Client: How does a nanobody grip a site where greasy side chains sit right beside charged ones? The target is an SCP2 sterol-binding domain-containing protein from Pallidibacillus.

Target: MIDTARLKKTLVNHKFRALLFPNESTYLKIKTKDQLFTIRLSKECIEIIDNWEGTSDVVLSGDSTVLNEILYGHMKLQDAKELNSIIVEGSFRHQLMMEAILWFNQKLPLTSQ

Starting nanobody: QVQLQESGGGLVQAGSSLRLACAATGSISSIDIMGWYRQAPGKQRGMVAIINSDGNTVYADSVKGRFTISRDNAKNTVYLQMNSLKPEDTATYYCHAIRFPDEPPPGGNYRYWGQGTQVTVSS

Co-folded model of the target and the binder:
């Protein structure tokens, strides 16, 4: 449902990486019914981690169709949260930082069936 | 409330320089991202330059090498030094600011726009 290799490629090549990405690693956990993975994000390191056991700074839980819209900048994170389309955990500051990063990601065509 | 006040616009000849300033005032402690957007008549508003609190910057391709953004974090003020101005730089220039607050603010306001300052470059 979520193509993690494609997602990682867009984040590595993010136009605003130097401006928007944190200096220290920030951990974004993604939960769907079929997938669980964590994205480590910083200016210098972007990784997909399948079994991260540490603290996550933001957790996004929901349907993979809605999460793809958020991850590729077709829908703002706060709009999806207000519509109850996903569950968002994490400090408000971390949520806004993630929203900025994801909103300005490459708006690739959604491949959902 | 946060208010953004632009200054430094005007009418100049091509090849001239201008320096825009934008000060954020009101009940805020800090601003995470500040920048400049511009809009010419009949065009969409576009990013010119943005800068974060660490001094990292992004520029529109059309202004790279001619414009320099800077900020004074203590004063919550952003500057745009515009050199080698061209007639195509003619636009209303808008200050923009984004906060990443720790708590949802009353009224939900964490993104701000100034009212704009006119820059007109004659040939």
């Amino acid at each position: 449902m979520i193509d993690t290799a494609r997602l990682k490629k867009t984040l590595v090549n993010h136009k605003f990486r130097a401006l928007l990405f944190p200096n220290e690693s920030t951990y974004l956990k993604i939960k769907t019914k079929d997938q669980l993975f964590t994205i480590r994000l910083s200016k210098e390191c972007i990784e997909i981690i399948d079994n991260w056991e540490g603290t996550s700074d933001v957790v996004l839980s929901g349907d993979s169709t809605v999460l793809n819209e958020i991850l590729y900048g077709h829908m703002k994170l706060q709009d999806a949260k207000e519509l109850n389309s996903i569950i968002v955990e994490g400090s408000f500051r971390h949520q806004l930082m993630m929203e900025a990063i994801l909103w300005f990601n490459q708006k690739l065509p959604l491949t959902s069936q | 409330q946060v208010q953004l006040q632009e200054s430094g616009g005007g009418l100049v000849q091509a090849g001239s320089s201008l320096r825009l300033a934008c000060a954020a005032t009101g009940s805020i402690s800090s601003i995470d991202i500040m920048g400049w957007y511009r809009q010419a008549p009949g065009k969409q508003r576009g990013m010119v330059a943005i800068i974060n609190s660490d001094g990292n910057t992004v520029y529109a391709d059309s202004v790279k090498g001619r414009f320099t953004i800077s900020r004074d974090n203590a004063k919550n003020t952003v500057y745009l030094q515009m050199n080698s101005l061209k007639p195509e730089d003619t636009a209303t220039y808008y200050c923009h600011a984004i906060r990443f607050p720790d708590e949802p603010p009353p009224g939900g306001n964490y993104r701000y726009w100034g009212q704009g300052t006119q820059v007109t470059v004659s040939s």

Consultant: It has to cover exposed hydrocarbon while giving nearby charges suitable partners. Structures and binding changes here all come from computation, not measurement. Numbering runs sequentially along each chain, with no antibody scheme.

The nanobody's CDR3 lies against the target helix bearing F92, R93 and L96, while CDR2 meets the target's F16, A18, L19, N23 and K43.

Client: In the first trial, does F100L+P104G in the binder's CDR3 improve binding?

Consultant: No, predicted binding is far worse. Binder F100 rests against target R93, L96, M97 and A100, and P104 against target F92. The variant has no reliable pose. A smaller side chain and a floppier loop could each contribute.

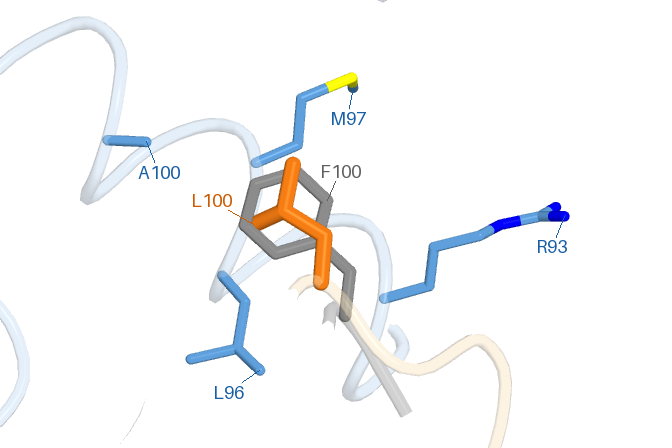
F100L with target R93, L96, M97 and A100; old side chains are gray, new ones orange and target residues blue. Here and below, any dashes link polar atoms that lie close in one sampled model; the description keeps to bonds found in a majority of the models.

Client: What does Y110S, also in CDR3, do to affinity?

Consultant: It lowers predicted affinity sharply. The tyrosine covers target F92 and L96, and with serine the model cannot place the binder confidently. Serine keeps a hydroxyl but has no ring, so the loss probably comes from uncovering that hydrophobic pair.

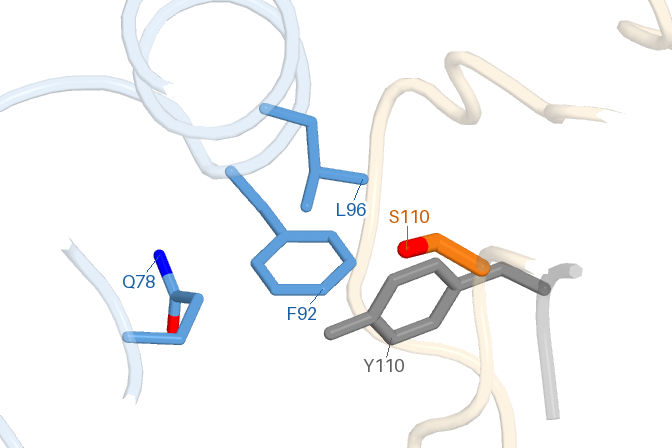
Y110S with target Q78, F92 and L96.

Client: Is N56D in CDR2 an upgrade?

Consultant: More of a sidegrade, as predicted. Both side chains touch target A18, and a hydrogen bond to target K43 becomes a salt bridge. Water competes well for exposed charges, which may limit the benefit. The starting design remains the current lead.

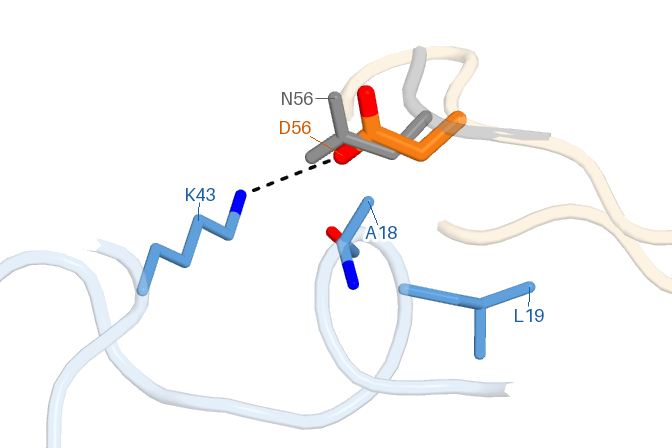
N56D with target A18, L19 and K43.

Client: Quick sanity check on F100Y+P101D: gain, loss or wash?

Consultant: A large predicted loss, with no dependable pose. Binder P101 ordinarily nestles against target F92 and L96, and its backbone hydrogen-bonds to that of target R93. The pair brings a hydroxyl and a charge to a largely oily surface, and either could be costly.

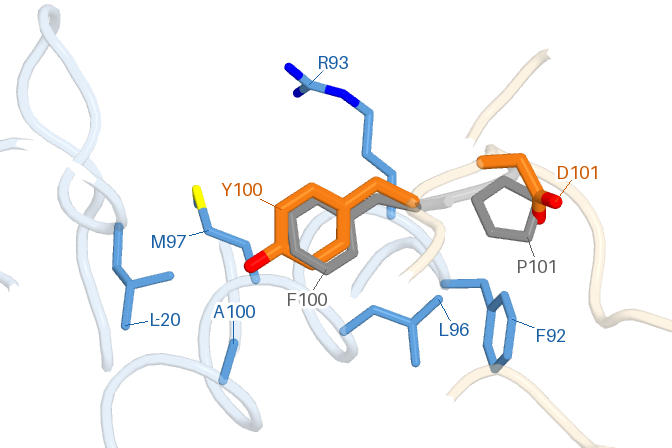
F100Y+P101D with target L20, F92, R93, L96, M97 and A100.

Client: Does P101Q+D102P improve binding?

Consultant: No, it is predicted to be much worse, and the placement becomes uncertain. Binder D102 only grazes target F92 and R93. Shifting proline one position along removes the ring that meets the target and may reshape CDR3.

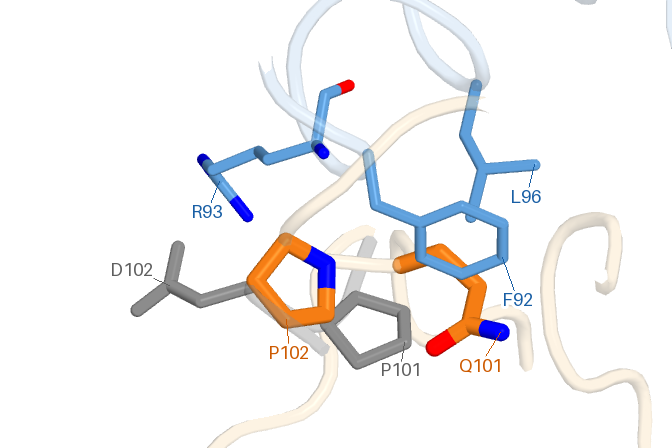
P101Q+D102P, overlaid on the earlier design's pose, with target F92, R93 and L96.

Client: What does D32Y+R111K do to affinity?

Consultant: Predicted affinity drops steeply, and no convincing pose remains. Binder D32 in CDR1 forms a salt bridge with target R93. Binder R111 in CDR3 forms one with target E99, though it also sits near the like charge of target K76. Tyrosine gives up the acid, while lysine stays positive with different reach and geometry. Their effects cannot be separated.

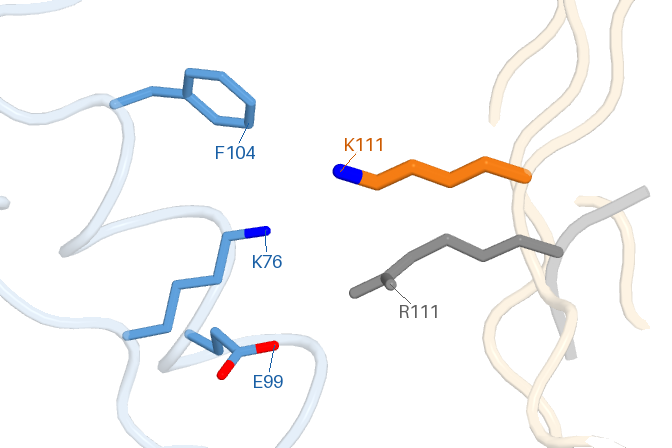
R111K with target K76, E99 and F104.

Client: Is P101I+D102V an upgrade?

Consultant: A major downgrade in the prediction, again without a trustworthy pose. Isoleucine is greasy enough for target F92 and L96, so proline's backbone constraint may matter. Branched valine next door could also disturb the loop.

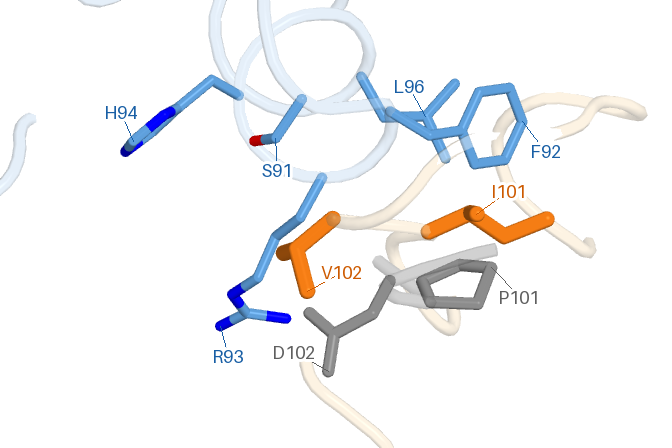
P101I+D102V, overlaid on the earlier design's pose, with target S91, F92, R93, H94 and L96.

Client: And F100L alone: gain, loss or wash?

Consultant: A heavy predicted loss. This substitution is enough to unsettle the pose without P104G. Leucine is hydrophobic too, so I infer that phenylalanine's broad, flat ring better fits the surface from target R93 to A100.

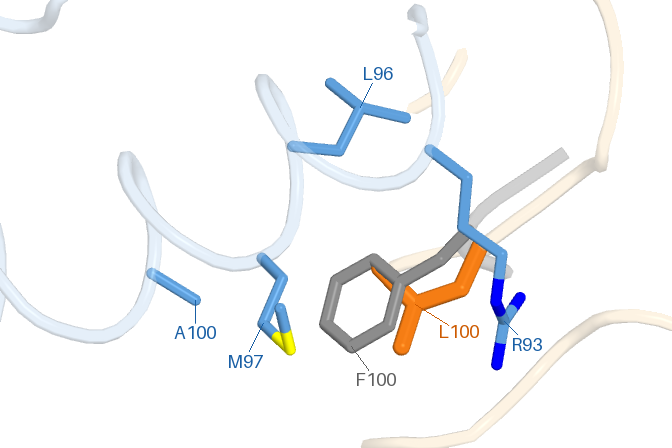
F100L with target R93, L96, M97 and A100.

Client: Does D54H+P101Y improve binding?

Consultant: No, predicted binding is worse. Binder D54 in CDR2 hydrogen-bonds to target N23, and histidine changes its shape and charge. Tyrosine puts a bulky ring where compact proline meets target F92 and L96. The new pose is too uncertain to show which matters.

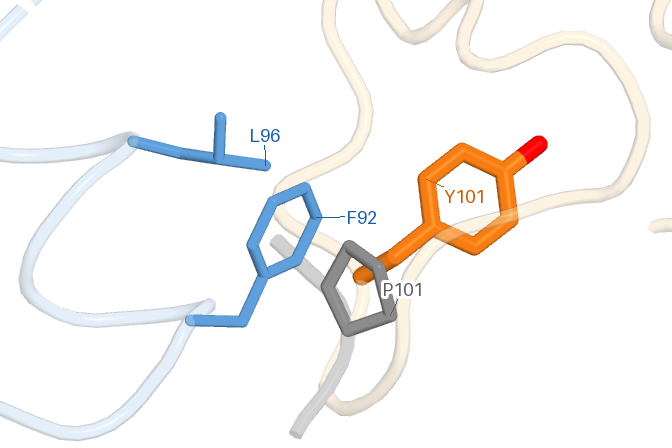
P101Y with target F92 and L96.

Client: What does R99Q in CDR3 do to affinity?

Consultant: It raises predicted affinity, and this variant becomes the current lead. Arginine and glutamine both just brush target L96, so the contacts don't explain it. Removing a positive charge might help the loop settle, but that is conjecture.

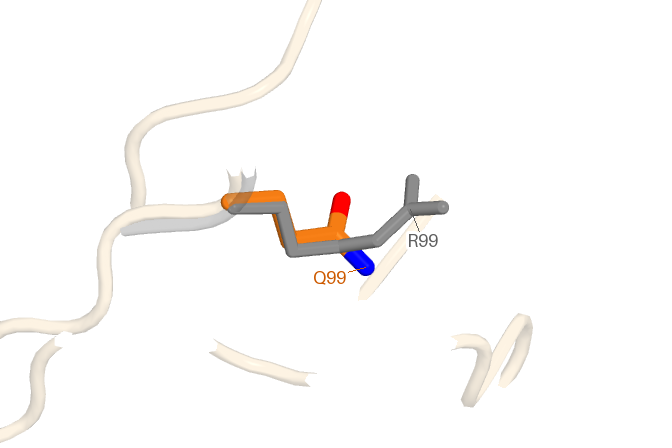
R99Q, with no target residue close enough to be drawn.

Client: Is P104Q+Y110E an upgrade on that?

Consultant: No, a severe predicted downgrade, with no credible pose. Both original side chains lean on target F92, and Y110 also covers target L96. Polar replacements probably suit that patch poorly, consistent with Y110S.

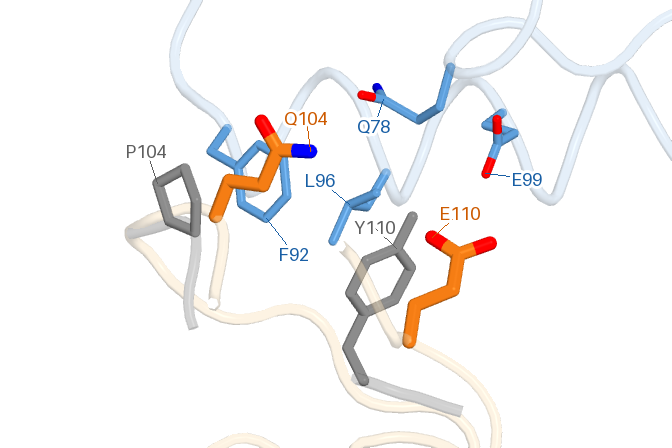
P104Q+Y110E, overlaid on the earlier design's pose, with target Q78, F92, L96 and E99.

Client: Quick check on I51Y+Y110W: gain, loss or wash?

Consultant: A predicted loss. Tryptophan still contacts target F92 and L96, binder position 51 in CDR2 still only skims target L19, and binder D54 even gains a salt bridge to target K43. Nothing there accounts for the decline, though either larger side chain might fit awkwardly.

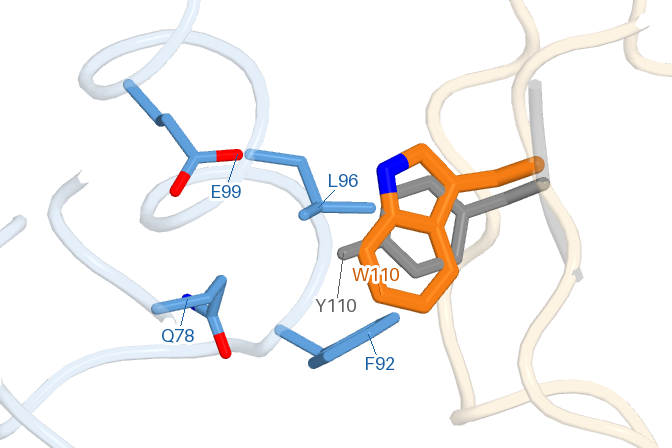
Y110W with target Q78, F92, L96 and E99.

Client: Does N56D+D102E improve binding?

Consultant: Yes, in the prediction, and both join R99Q in the current lead. Before this trial, binder N56 touches target A18 without bonding to K43; aspartate keeps that contact and adds the salt bridge. The longer E102 now lies against target R93, while binder I50 loses contact with target F16. N56D was neutral earlier, which hints at a role for E102, but the background has changed, so credit stays with the pair.

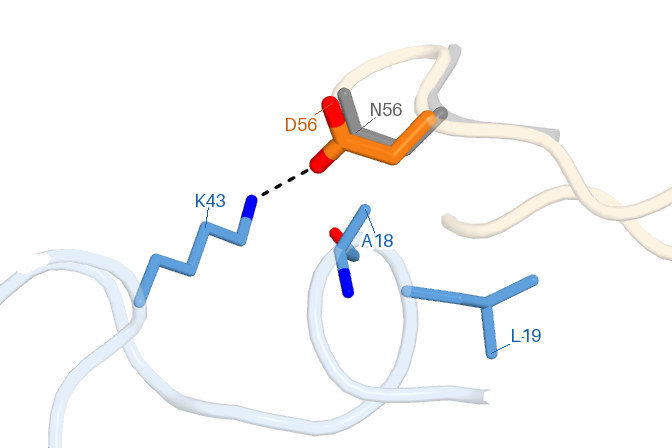
N56D with target A18, L19 and K43.

Client: What does I50L+E103R do to affinity?

Consultant: Predicted affinity rises, and both carry forward into the current lead. In CDR2, leucine sits against target L19 just as isoleucine does. In CDR3, position 103 stays at the fringe of target F92 despite its reversed charge. A subtler fit or altered electrostatics could be responsible, but the contacts leave it open.

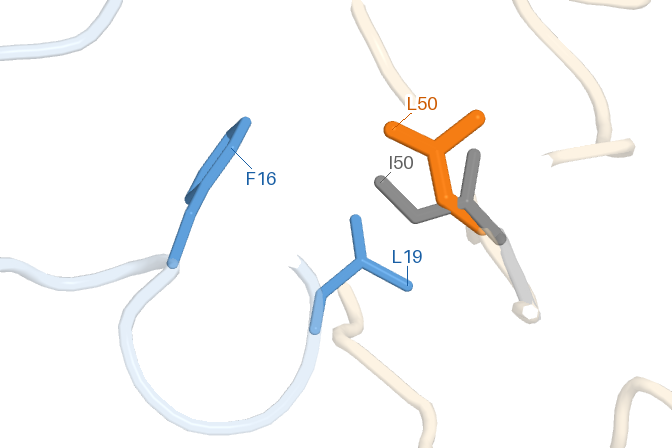
I50L with target F16 and L19.

Client: Is F100D an upgrade?

Consultant: No, it is a drastic predicted downgrade, and the model finds no firm pose. An acid might seem to suit target R93, but the ring it replaces also covers target L96, M97 and A100. Losing that coverage and putting a charge there are both likely penalties.

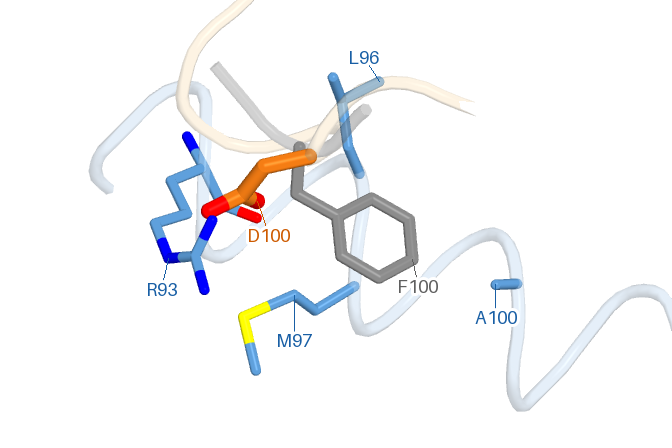
F100D, overlaid on the earlier design's pose, with target R93, L96, M97 and A100.

Client: And L50V: gain, loss or wash?

Consultant: A predicted loss, so leucine stays. Valine still reaches target L19, but with one carbon fewer it probably fills the space less well.

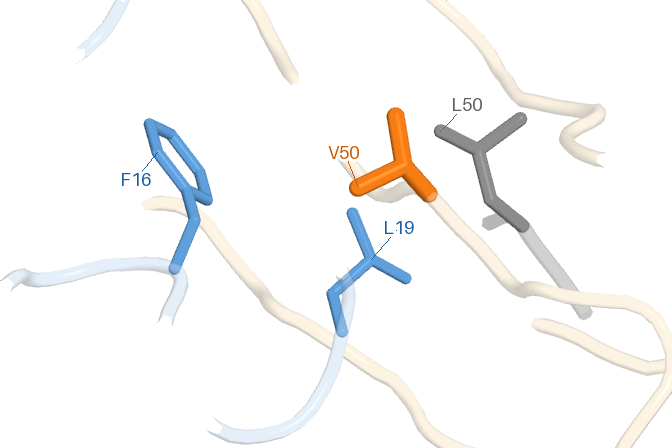
L50V with target F16 and L19.

Client: Which design comes out best overall?

Consultant: The one carrying I50L+N56D+R99Q+D102E+E103R. It is predicted to bind far better than the start, with a confidently modelled interface.

Final nanobody: QVQLQESGGGLVQAGSSLRLACAATGSISSIDIMGWYRQAPGKQRGMVALINSDGDTVYADSVKGRFTISRDNAKNTVYLQMNSLKPEDTATYYCHAIQFPERPPPGGNYRYWGQGTQVTVSS

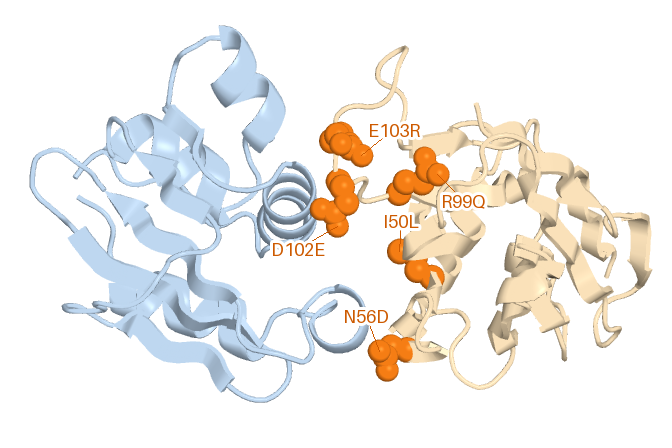
The final complex, with the target pale blue, the binder pale orange and side chains that differ from the start as orange spheres.

Client: So what does this target want from a binder?

Consultant: The predictions favor hydrophobic cover for two patches. Over the target helix around F92 and L96, keep binder F100 and Y110 aromatic, since each fails to tolerate a smaller replacement alone. Keep P101 and P104 too, though they were only changed in pairs. Over target F16 and L19, binder M47, L50 and V58 provide the cover, with leucine preferred to valine at 50.

Around those patches, the favored design matches polar partners: binder D32 with target R93, D56 with target K43, R111 with target E99, D54 with target N23, and N52 with the backbone of target L19. It also has E102 alongside target R93, and peripheral Q99 and R103, whose roles are unclear.

Avoid small or charged side chains at binder positions 100 and 110, be wary of replacing the CDR3 prolines, and don't assume that a bigger ring or an extra salt bridge will improve predicted binding.